The target was a thioesterase-like superfamily protein from Brucella.

Target sequence: MGHVNNAVYLRWVQEAVISYWQAKSSIENQAQLLWVALKHEISYHAPLFLNDSVEALVTATGMKGSRAFFTTTIKRSDDVATEVNSSWCCVDAETRRPRRIDENIARIFLPG

Starting minibinder sequence: MSEEFDVEARLRLKIEGNKLTIELTVSDDKTGSEDKVSAELTISEGITPEDLIDMALAVQKALLN

All structures and outcomes described here were computed, and none was measured in an experiment.

In the first round, the binder swaps D6E, L11F, L52F and V59A were expected to weaken the complex greatly, and no reliable pose emerged. Binder L11 had lain against target A56, hydrogen-bonded to it backbone to backbone, while D6 had no steady contact. In the binder's helix, L52 had touched target L48 and I74, and V59 target V58. The phenylalanines may have crowded these sites while alanine left a gap. The starting design remained the baseline.

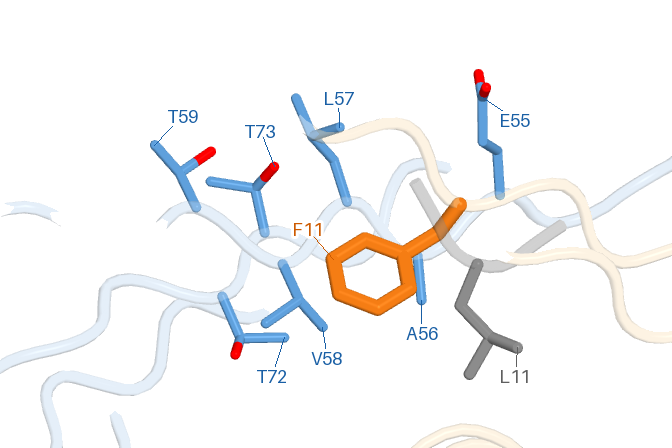
L11F near target A56 and V58, laid onto the earlier pose, with the old side chain gray, the new one orange and target residues blue. Each close-up shows one of several predicted models, with close polar atoms joined by dashes; the text follows the consensus of the predictions, so the two can differ.

Round two, A56H with L64Q, was predicted to be strongly affinity-reducing and was discarded. Binder A56 had only grazed target V58 and T72, whereas L64 had nestled among target W35, F70, W88 and F109. The variant could not be placed with confidence. Glutamine would suit that aromatic pocket poorly, and histidine may have lacked room.

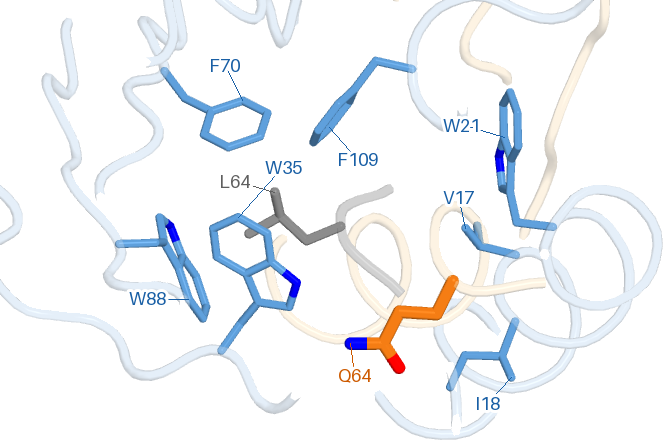
L64Q among target W35, F70, W88 and F109, laid onto the earlier pose.

With L13Y and E40R in place in round three, the binder was modelled to bind far worse, and the baseline stood. Binder L13 had paired with target V54 through its backbone, and E40 had no lasting partner. These contacts did not explain the loss of a dependable pose, although a bulky tyrosine might have disturbed the strand pairing.

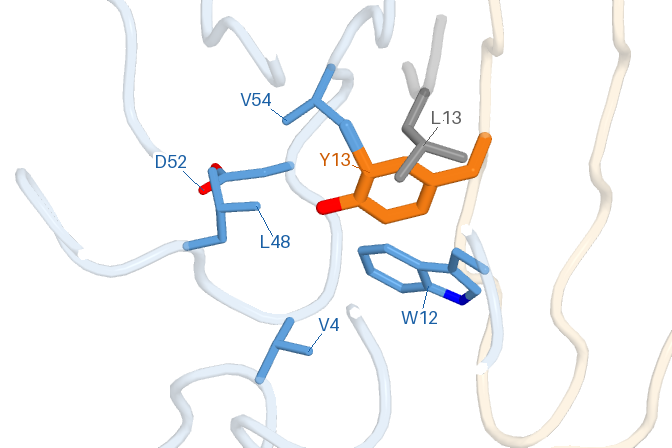
L13Y with target W12, L48, D52 and V54.

Relative to the baseline, I15F and I53Y in round four made the predicted interaction much weaker, and both were dropped. Binder I15 had made no consistent contact, but I53 had rested on target I42, Y44 and V84. Tyrosine may have been too large for that hydrophobic site, although no trustworthy pose was available to show it.

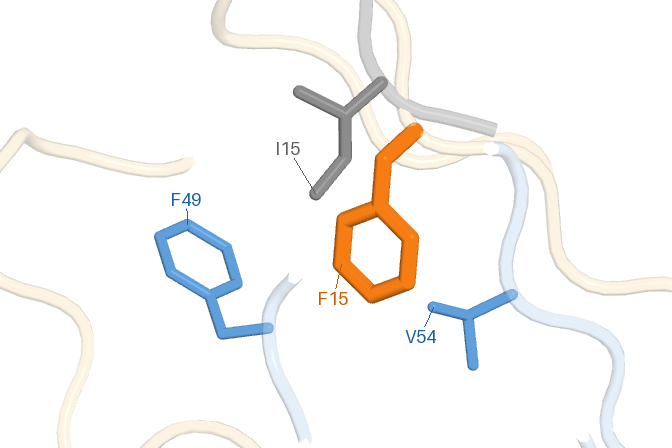
I15F near target F49 and V54, laid onto the earlier pose.

In round five, E8Q and A62G were expected to strengthen the complex, and the variant became the baseline. On the binder's first strand, Q8 kept the glutamate's contact with target L57 and also reached target T59, with which it formed a hydrogen bond. An amide can both donate and accept such bonds, which may have suited the threonine. In the helix, G62 only brushed target V17 and W21, where alanine had packed against V17, perhaps giving the helix room to settle. Elsewhere, binder I22 and V37 gained contact with target W12, while binder D35 lost its hydrogen bond to target Y20. Neither swap could be credited alone.

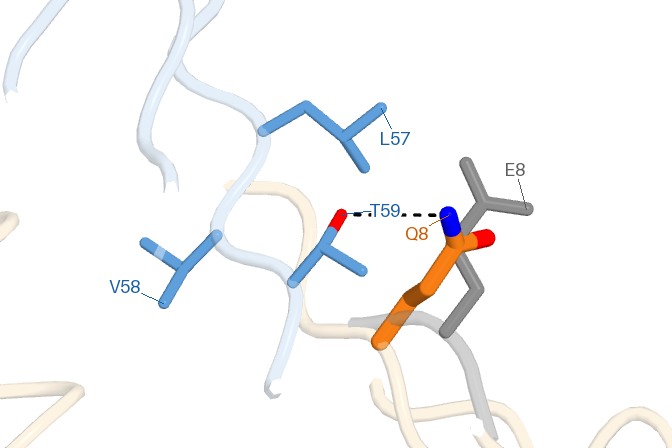
E8Q with target L57, V58 and T59.

Round six combined L24Q, I43M, M55S and G62F, a set predicted to reduce affinity sharply and not retained. Binder L24 had covered target W12 and A16, I43 had touched target Y9, and M55 had spanned target Y9 and L10. No credible pose remained. Glutamine and serine presumably stripped hydrophobic cover from this target helix, while phenylalanine added bulk where only small residues had been accommodated.

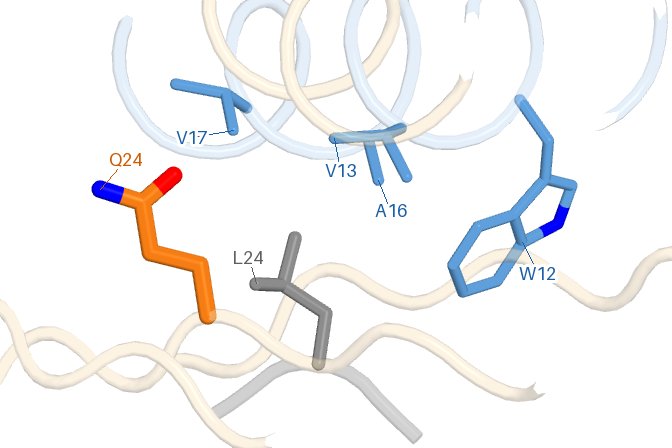
L24Q beside target W12 and A16, laid onto the earlier pose.

With Q60I and K61M in round seven, predicted binding was far poorer, so the baseline was kept. Binder Q60 had lain against target F70 and W88 while hydrogen-bonding to target T72, S86 and W88, and K61 had also leaned on W88. Isoleucine has no polar side-chain atoms to satisfy those partners, a likely reason why the complex was no longer modelled with confidence, though K61M may have contributed.

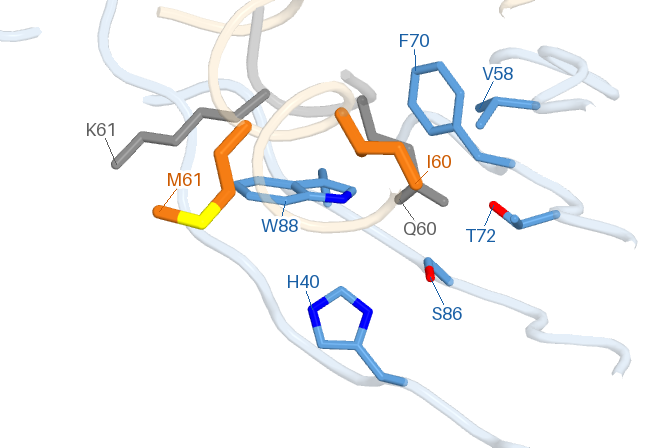
Q60I and K61M with target F70, T72, S86 and W88.

Compared with the baseline, D6Y and L63R in round eight left the computed interaction much weaker and were rejected. Binder D6 had merely skimmed the target's tail, from I108 to G112. L63 had packed against target V17 and F70, with a backbone hydrogen bond to target W21. The new pose was unreliable, but burying arginine's charge in such nonpolar surroundings would probably have been costly.

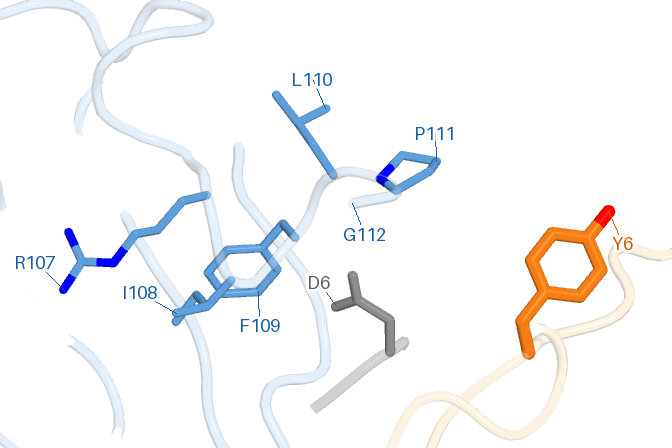
D6Y beside target residues R107 to G112, laid onto the earlier pose.

In round nine, L52V and L63F were expected to strengthen the complex, and both were carried forward. Binder V52 still touched target I74 but exchanged target V54 for L50. Binder F63 retained the contacts with target V17 and F70 and now packed against target W21, although the backbone hydrogen bond to it was no longer seen. Binder V7 also gained target W21, and K61 gained target Q14. The ring plausibly filled an aromatic pocket better than leucine had, but its effect was not separated from that of the valine.

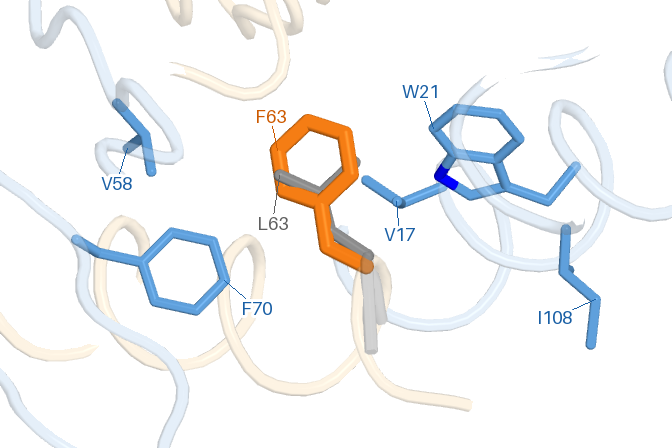
L63F with target V17, W21 and F70.

Round ten, A9G with Q60E, was predicted to be roughly affinity-neutral, and the baseline was unchanged. Binder G9 preserved the backbone pairing with target V58, which needs no side chain. E60 kept the packing on target F70 and W88 and the hydrogen bonds to S86 and W88, losing the bond to target T72 but touching target V58. Glutamate has nearly the shape of glutamine and still accepts hydrogen bonds, which probably explained the tolerance.

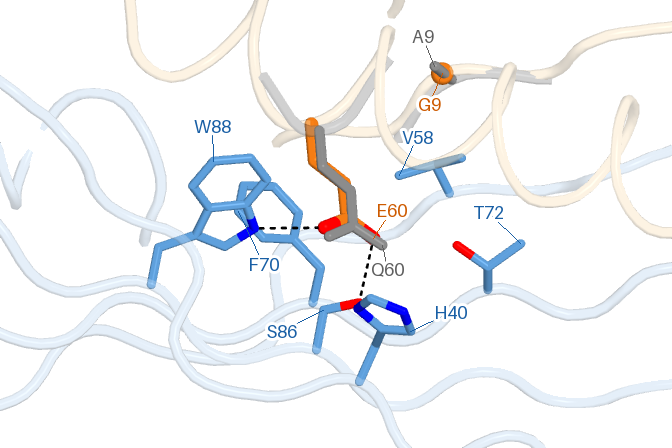
Q60E and A9G with target V58, F70, T72, S86 and W88.

Carrying E4K and I22M in round eleven, the binder was modelled to bind much less well, and neither swap was kept. Binder E4 had scarcely reached target T61, while I22, on the second strand, had rested against target W12. Replacing a branched, strand-favoring residue with flexible methionine may have loosened that support, but the old contacts offered little explanation for the absence of a convincing pose.

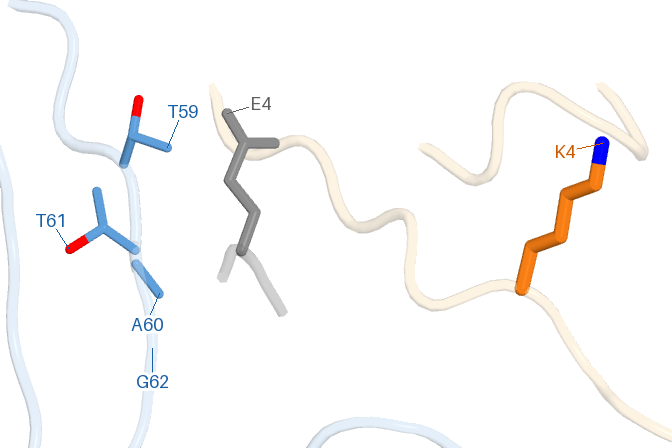
E4K near target T61 and G62, laid onto the earlier pose.

Relative to the baseline, V26I and Q60E in round twelve made the predicted interaction neither appreciably stronger nor weaker, and they were not adopted. Binder I26 added target V17 to the existing contact with target Y20. E60 again held its hydrogen bonds to target S86 and W88 while losing T72. This repetition suggested that the bond to T72 was dispensable, and the extra reach of isoleucine brought no evident benefit.

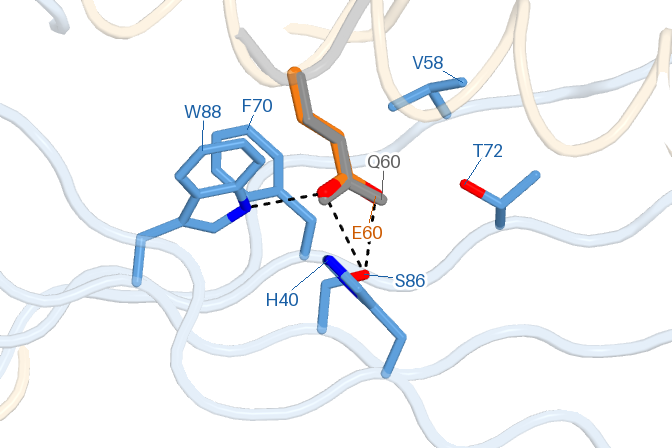
Q60E with target F70, T72, S86 and W88.

In round thirteen, I47M and N65V were expected to weaken the complex severely and were set aside. Binder I47, in the loop before the helix, had bridged target Y9 and L50, and the terminal N65 had touched target I18. Both replacements were hydrophobic, so those contacts did not readily account for the uncertain pose. The branched shape of isoleucine may have mattered.

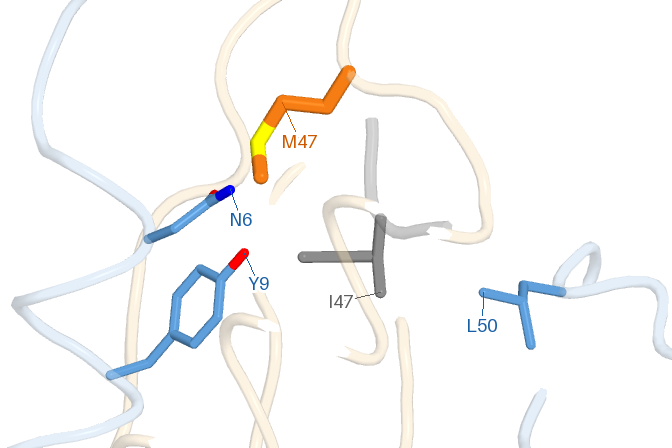
I47M with target N6, Y9 and L50, laid onto the earlier pose.

Round fourteen paired I22H with D54R, a combination predicted to be heavily affinity-reducing, and the baseline held. Binder I22 had lain against target W12, and D54 against target L10. No pose could be assigned confidently. Together with round eleven, this hinted that position 22 preferred isoleucine, although a long, oppositely charged residue at 54 could equally have been responsible here.

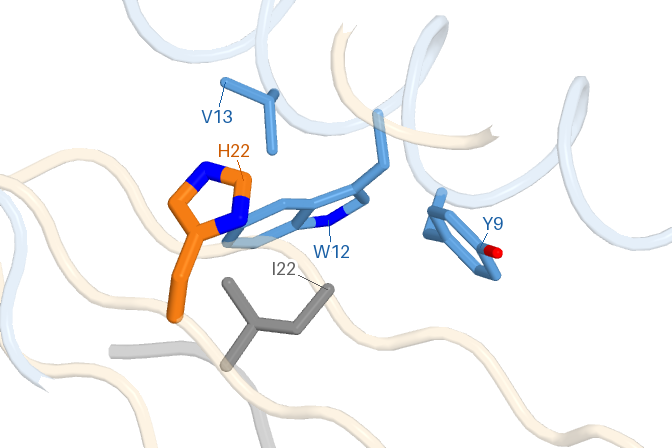
I22H with target Y9, W12 and V13, laid onto the earlier pose.

With V7Q, V37I, M55K and V59I in round fifteen, the binder was computed to bind far worse, and the set was abandoned. Binder V7 had touched target W21 and paired with the backbone of target A60, while V37 had met target W12. M55 had covered target Y9 and L10, and V59 had fitted among target V13, V17 and V58. The variant lacked a reliable pose, perhaps because glutamine and lysine brought polar groups onto hydrophobic surfaces. Both a smaller and a larger residue at 59 had now accompanied predicted losses, consistent with a close fit for valine.

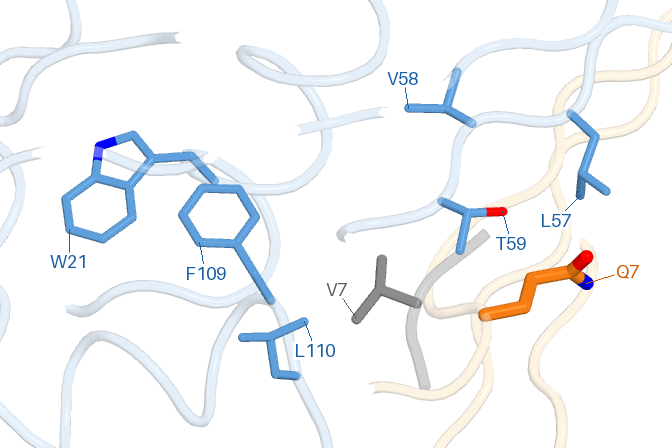
V7Q with target W21, F109 and L110.

Relative to the baseline, D6G, A9G, V37E and G46P in round sixteen made the predicted interaction stronger, and all were retained. Unlike the aspartate, binder G6 formed a backbone hydrogen bond with target A60, extending the strand pairing, while G9 remained paired with target V58. Glycine's flexibility may have allowed the closer approach, which would fit the poor showing of variants with glutamate or tyrosine at position 6. Binder E37 touched target W12 as valine had, and P46 made no steady contact, though it may have stiffened its loop. Binder E4 and K30 newly reached target P111 and G112, respectively, while binder F5 lost target A60 and G62. The gain could not be assigned to any one swap.

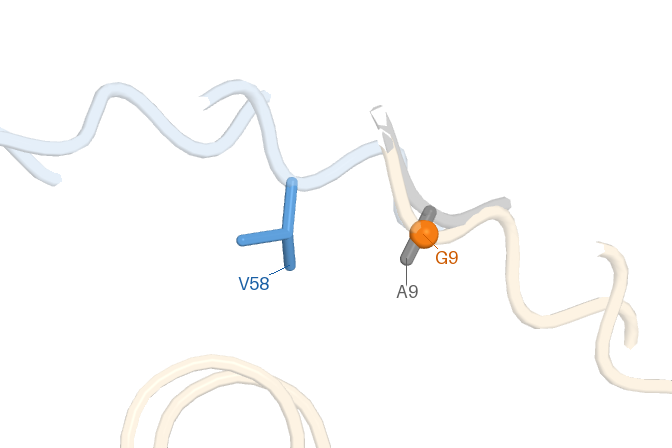
A9G beside target V58.

In round seventeen, E37M, D51L, I53Y and Q60Y were expected to weaken the complex greatly and were not kept. Binder E37 had touched target W12, D51 had grazed target N6, and I53 had packed against target I42. Q60 had held its polar site at target T72, S86 and W88. No dependable pose was found. Tyrosine at 53 had again accompanied a predicted loss, and a ring at 60 was probably too bulky to reproduce glutamine's hydrogen bonds.

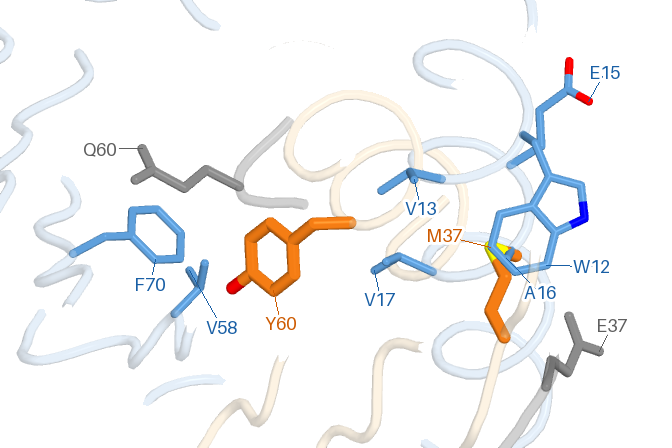
Q60Y and E37M with target W12, V17, V58 and F70, laid onto the earlier pose.

The best design overall was therefore that of round sixteen, which carried D6G, E8Q, A9G, V37E, G46P, L52V, A62G and L63F. It was predicted to bind far better than the starting design, with a confidently modelled interface.

Final minibinder sequence: MSEEFGVQGRLRLKIEGNKLTIELTVSDDKTGSEDKESAELTISEPITPEDVIDMALAVQKGFLN

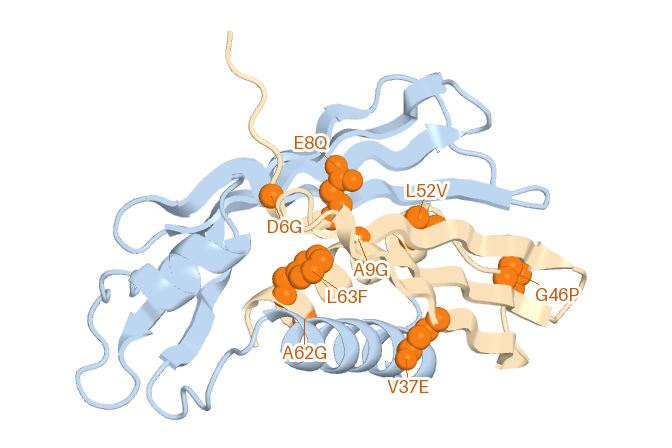
The final complex, with the target pale blue, the binder pale orange and side chains differing from the start shown as orange spheres.

Because swaps were always made together, the preferences at single positions remained inferences. The predictions favored a binder whose first strand paired backbone to backbone with target D52 to A60, with glycine at binder position 6, glycine or alanine at 9, and glutamine at 8 beside target T59. They favored hydrophobic cover for the target helix from Y9 to Y20, supplied by binder I22, L24, V26, I47, M55 and V59. In the binder's helix, they favored aliphatic residues at 52 and 53, a very small one at 62, and phenylalanine at 63 and leucine at 64 against the aromatic cluster of target W21, W35, F70 and W88. Within this nonpolar surface, binder position 60 called for glutamine or glutamate to hydrogen-bond with target S86 and W88. The predictions argued against polar or charged residues at binder positions 7, 24, 55, 63 and 64, against isoleucine or tyrosine at 60, and against aromatic bulk at 6, 11, 13, 52, 53 and 62.